User: The target is an RNA polymerase sigma factor from the Bacteroidota/Chlorobiota group, possibly just one domain of it.

Target sequence: MFILNEEKLLKELDNDPHKFGEIYEAFYKKIFGYVFRRTMDYDAAKDIAAETFLKAYTGIAKFKYRNISVLYWLYRIATNELNKYFNSRKYMPESLSRIYEEYGVDITDYSNAETERIMLEEDLEKHREFMRINVLIKKLDIKYQEVISLRFFEQKSIKEIAVILNKKEGTVKSLLSRGIDKLKGNITRTKK

Starting minibinder: SLEELFEKLESLVQEYNELIEELYEKAKKDGDKEGIEKALAILESVKSHLYGLLKIVEEIMEDD

Predicted starting complex, target first:
Amino acid sequence: MFILNEEKLLKELDNDPHKFGEIYEAFYKKIFGYVFRRTMDYDAAKDIAAETFLKAYTGIAKFKYRNISVLYWLYRIATNELNKYFNSRKYMPESLSRIYEEYGVDITDYSNAETERIMLEEDLEKHREFMRINVLIKKLDIKYQEVISLRFFEQKSIKEIAVILNKKEGTVKSLLSRGIDKLKGNITRTKK
Amino acid sequence: SLEELFEKLESLVQEYNELIEELYEKAKKDGDKEGIEKALAILESVKSHLYGLLKIVEEIMEDD
């Protein structure tokens, strides 16, 4: 079985850099979504996604035909940029309730701020447990957040995660199992 | 309970689905294109996040 289309695309990039735009258009939404779900910060997600594609553009000529899809390679770059972001920032995660208030309610033709505030308070009660779980996930070590996000938010298989993170499948399974165990313990303890 | 948590998350997913559908219809009418596109990107990402949390809670419930 051959992946001749990727080799052909890489050759075309050598002769026509404009072809990188096809990669960008095909995968930007997936990479942005991944970075956004990891940061929960729209501006940070835009910056990290842009840096991801910039590095892909400058590095694609050295991207060898290693039987790794361009998408998985992009996830790998994005994961590296996220690690740099979390290590350099040490910032508290932005609340999803705040994101809902700032972005989710303003998109209807409904602009009455007081009415939005009243409806949002009712929605905040519905979101309370959602926020609690999200905070618990953000408290996990980054290595657990990575595998949980790829598995459950990006819907990747163990095999795909192993390729993306350049780890053995057994390691990915262990990280997932431990991450879920830590989360389960924190959920039950938080209710006390 | 974990069952109550699952039901609340499921309800939130449905609410976000409805908001996203309304927003798509407004975008087709050529409203505030830039603001609508930003809001759609955020809402789709939040919905995907909520769905992932549903799957995590489901995974935890199945281990019990």

Reply: All structures and outcomes here are computational, coming from predictions rather than assays.

User: The first mutant pairs L12→Q with D64→E. Binder L12 lies against target K126 and H127, while D64 grazes target K184. What happens?

Reply: It is a poorer predicted binder, so the starting design remains the template. Q12 keeps contact with K126 and hydrogen-bonds to its backbone but loses H127; E64 still grazes K184. Lost nonpolar packing is a plausible cause, though neither mutation is tested alone.

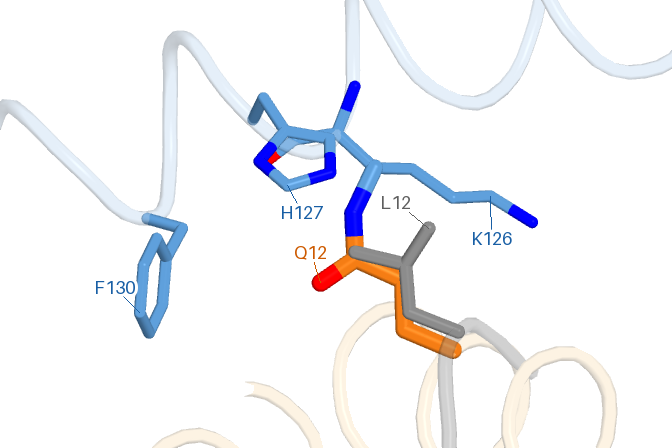
L12→Q near target K126, H127 and F130, with the old side chain gray, the new one orange and target residues blue. These views use one predicted model apiece and draw its polar contacts as dashes; the text counts only contacts that most of the models share.

User: What about L5→I? This leucine in the binder's first helix rests on target E129 and I133.

Reply: The swap is computed to be neutral and is not kept. I5 only brushes target E129, R132, I133 and I187, but new contacts elsewhere may compensate.

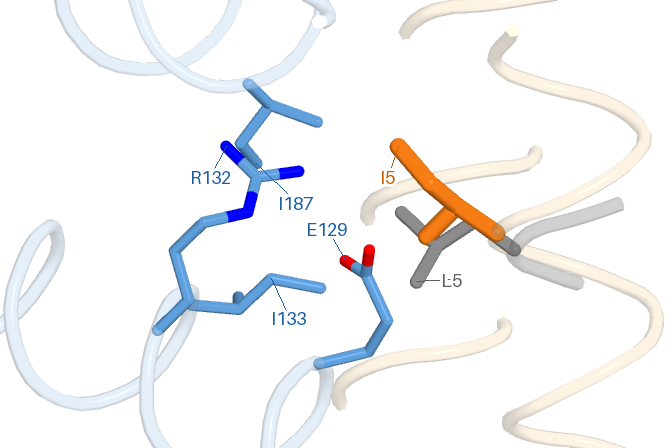
L5→I beside target E129, R132, I133 and I187.

User: And L43→I, in the second helix, where leucine meets target I107?

Reply: It is predicted to be harmless, and the template stays. I43 has no lasting contact with the target, suggesting that the I107 contact contributes little.

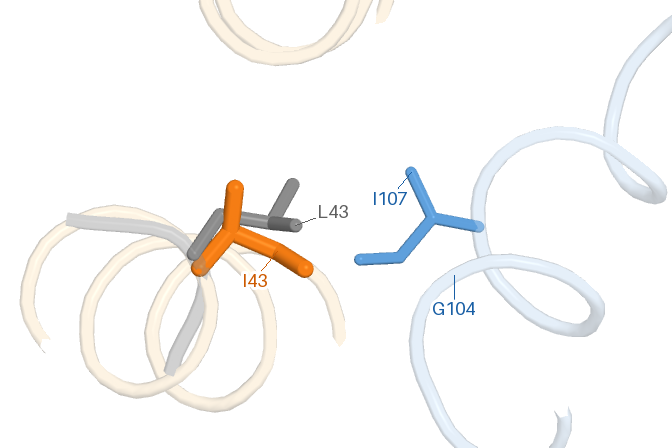
L43→I near target G104 and I107.

User: Binder S45 sits against target F36. How does S45→K fare?

Reply: This mutation is computed to be unfavorable and is dropped. K45 leaves F36 and just reaches target F32, while binder I42 and S48 lose target Y42 and R37. A long, charged side chain probably fits poorly against this aromatic patch.

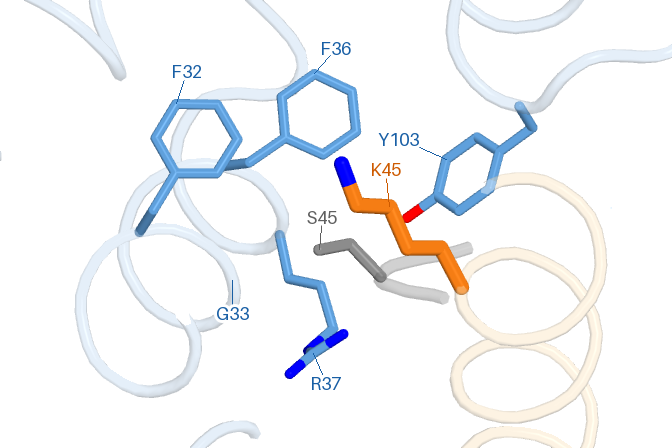
S45→K with target F32, G33, F36 and R37.

User: Binder H49 touches target R37, F130 and F153 and hydrogen-bonds to N134. What does H49→M do?

Reply: It gives a better predicted binder, which becomes the template. M49 gives up the hydrogen bond, keeps the other contacts and adds target M40. A flexible, nonpolar side chain seems to suit this largely hydrophobic site better than histidine's polar ring.

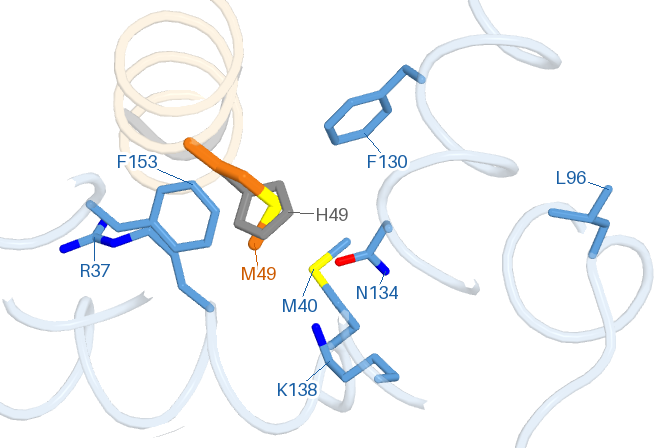
H49→M among target R37, M40, F130, N134 and F153.

User: Next is L9→Y with M49→F. Both old residues touch target F130, and M49 also meets R37, M40 and F153.

Reply: The pair is predicted to be very harmful and is discarded. The binder shifts position, with Y9 still on F130 and F49 trading F130 for target N134. The rigid rings may crowd the site, but the blame cannot be assigned to either one.

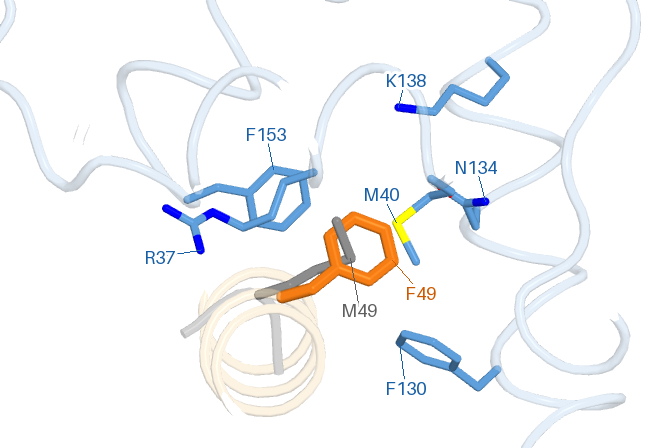
M49→F among target R37, M40, F130, N134 and F153.

User: Binder L50 also leans on target F130. What about L50→R?

Reply: That mutant is a far poorer predicted binder, so L50 stays. The binder moves, and R50 finds no stable partner on the target. Arginine's length and charge probably disrupt the close nonpolar fit that leucine provides.

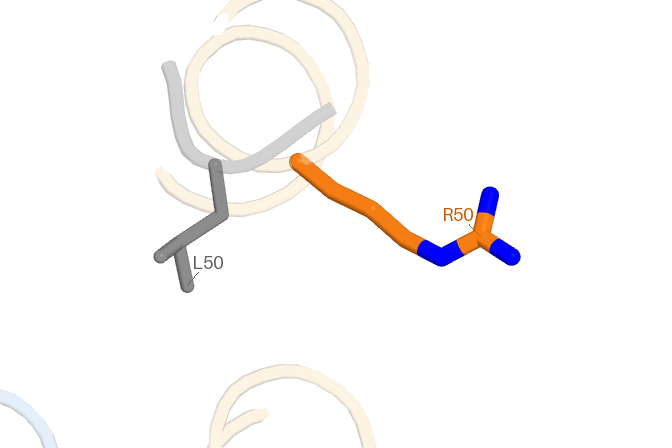
L50→R, with the old binder laid onto the new pose and no target residue close enough to draw.

User: How about S48→L? The binder's serine touches target R37 and hydrogen-bonds to the backbone of F153.

Reply: The computed effect is negligible, and S48 is retained. L48 stays against R37 without the hydrogen bond, so that bond appears dispensable.

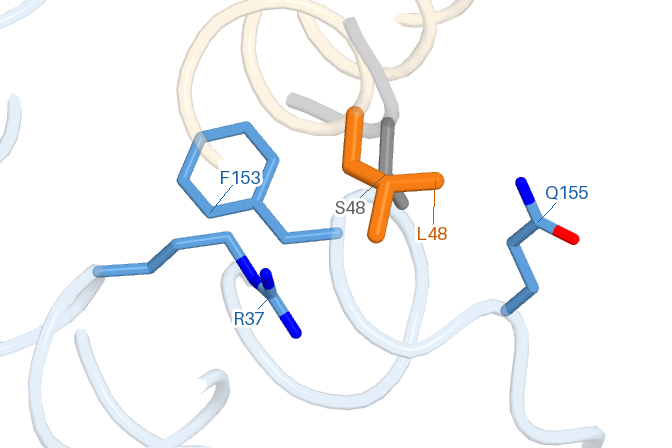
S48→L beside target R37, F153 and Q155.

User: Binder E22 forms a salt bridge with target R117 but sits near the negatively charged E114. What comes of E22→F?

Reply: It is predicted to be harmless, without displacing the template. F22 merely skims target N112. Losing an attraction and a repulsion together may roughly cancel out.

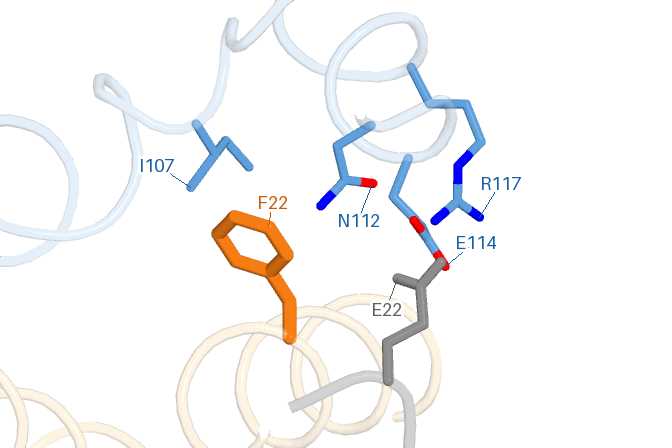
E22→F near target N112, E114 and R117.

User: And K26→P, at a first-helix position with no regular target contact?

Reply: This is computed to be neutral and is not carried forward. P26 also stays clear of the target. Proline usually strains helices and some contacts elsewhere disappear, so the contacts do not explain the tolerance.

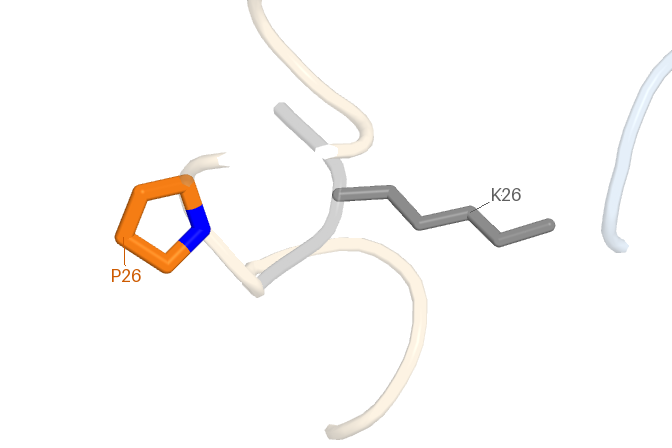
K26→P, with the old binder laid onto the new pose and no target residue near enough to show.

User: Now A41→F comes with K55→E. Binder A41 hardly reaches target F32, and K55 lies on target F152.

Reply: Together they are computed to be favorable, and both enter the template. F41 nestles against target F32, G33, F36 and Y42. E55 keeps F152, forms a salt bridge with target R151 and hydrogen-bonds to Q155. Aromatic packing, charge pairing or both could account for the gain.

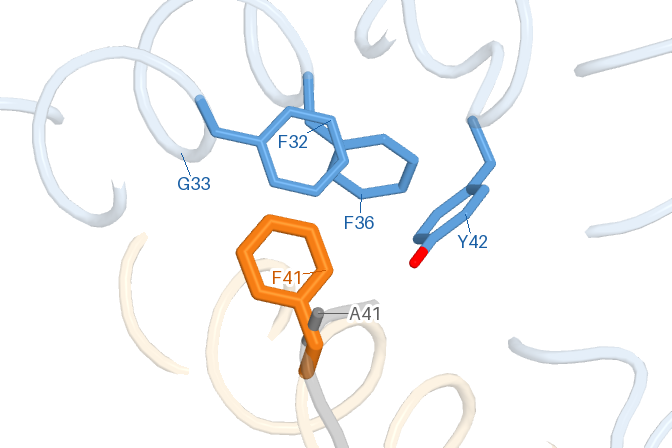
A41→F with target F32, G33, F36 and Y42.

User: What of I36→R with D63→N? Binder I36 has no consistent target contact, and D63 is near target D181, another acid.

Reply: The pair is predicted to be harmless but is not adopted. R36 brushes target E114, and N63 brushes target K184. The like-charge pairing is gone, but such glancing contacts probably add little.

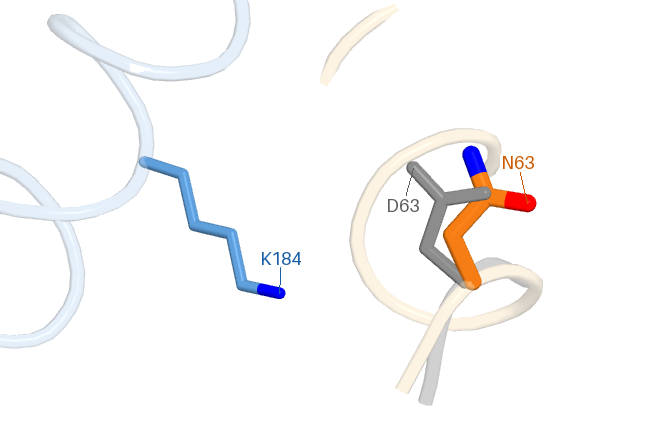
D63→N beside target K184.

User: Binder E15 presses against the acidic target D123 and forms a salt bridge with K126. How does E15→Q do?

Reply: Predicted binding is about the same, so E15 remains. Q15 hydrogen-bonds to D123 but loses the salt bridge, apparently an even trade.

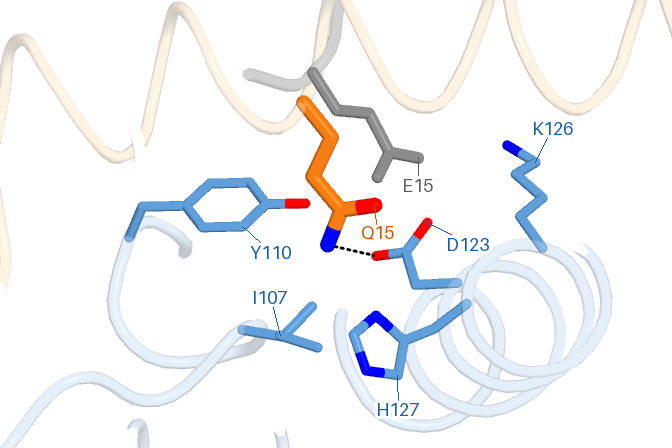
E15→Q near target D123, K126 and H127.

User: What happens with L50→M, again replacing the leucine against target F130?

Reply: It is predicted to be harmful and is set aside. M50 still touches F130, so the contacts alone do not explain the loss. Taken with the arginine result, it suggests that leucine's compact, branched shape matters here.

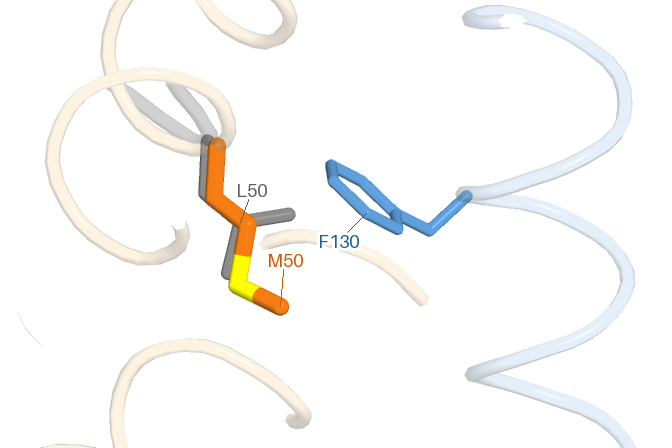
L50→M beside target F130.

User: And S48→H, where the binder's serine hydrogen-bonds to the backbone of target F153?

Reply: The mutation is computed to be neutral, leaving the template unchanged. H48 keeps that bond and rests against target R37 and F153. Serine, leucine and histidine fare alike, so the position seems permissive.

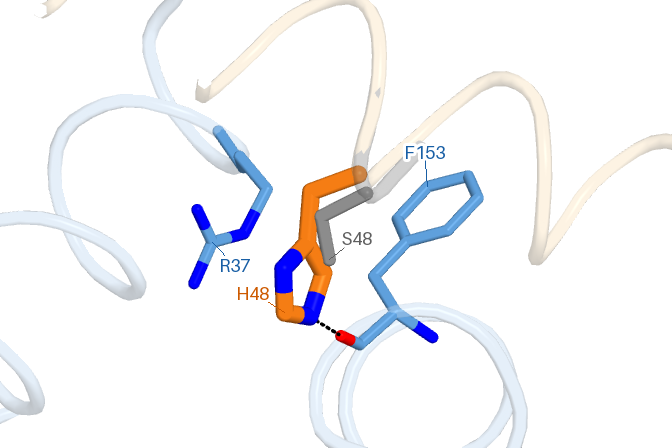
S48→H with target R37 and F153.

User: In the template, binder V46 touches target F130. What does V46→Y do?

Reply: It is predicted to be helpful, and this mutant becomes the template. Y46 keeps F130 and extends to target F36, M40, I107 and H127. The large ring probably fills space that valine leaves open.

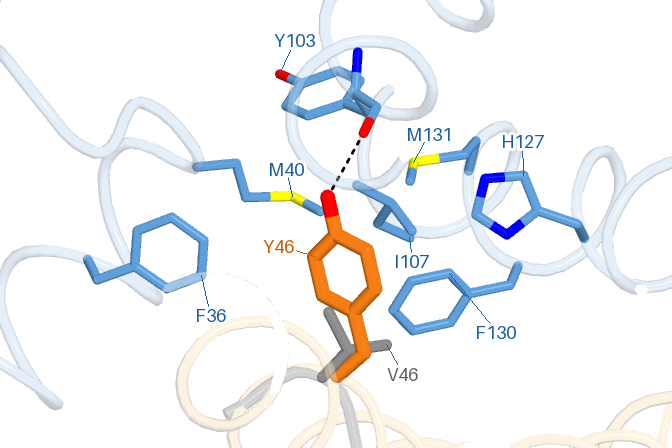
V46→Y among target F36, M40, I107, H127 and F130.

User: How does L5→I fare on this template, where L5 still meets target E129 and I133?

Reply: Again it is predicted to be harmless, and it is left out. I5 holds E129 but loses its packing against I133, so the exact shape here seems unimportant.

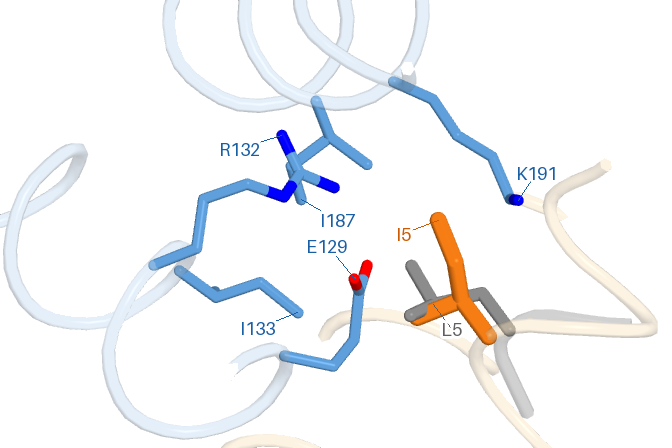
L5→I near target E129, R132 and I133.

User: Binder A39 sits against target S111. What about A39→K?

Reply: It is computed to make little difference, so A39 stays. K39 lies against target Y110 instead, perhaps exchanging one modest contact for another.

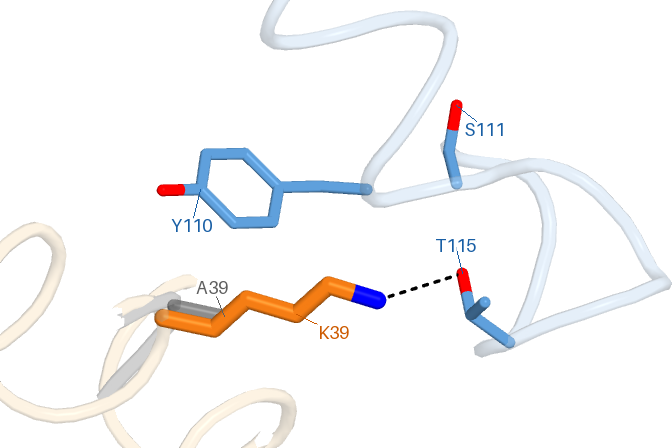
A39→K with target Y110, S111 and T115.

User: Which design is best overall?

Reply: The template carrying A41→F, V46→Y, H49→M and K55→E is a far better predicted binder than the start, with a confidently modelled interface.

Final sequence: SLEELFEKLESLVQEYNELIEELYEKAKKDGDKEGIEKALFILESYKSMLYGLLEIVEEIMEDD

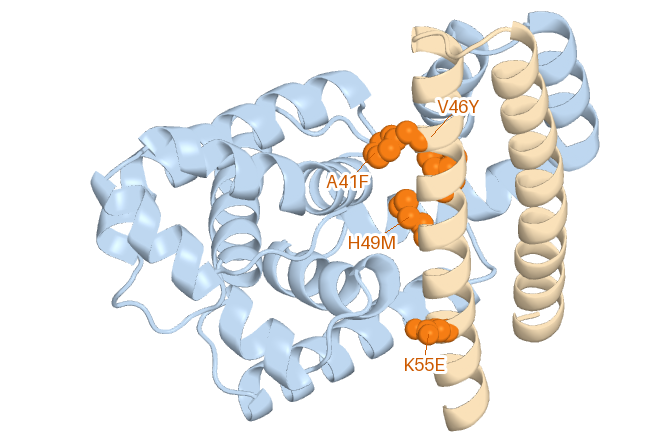
The final complex, with the target pale blue, the binder pale orange and side chains that differ from the start as orange spheres.

User: What does this target want from a binder?

Reply: The predictions favor nonpolar packing around target F36, M40, F130 and F153, mostly from the binder's second helix. That means a large aromatic at binder position 46, flexible methionine at 49 and leucine at 50. They also favor phenylalanine at 41 against the target's aromatic patch together with glutamate at 55 beside target R151, a combination tested only as a pair.

Binder L9 and L12 extend the packing over target F130 and H127. Binder L53, I56 and I60 continue it toward target F152, I180 and K184, though these are never varied. Binder positions 5, 15, 22, 39, 43 and 48 tolerate the substitutions tried, without predicted gain.

The predictions argue against lysine at binder position 45, arginine or methionine at 50, tyrosine at 9 combined with phenylalanine at 49, and glutamine at 12 combined with glutamate at 64.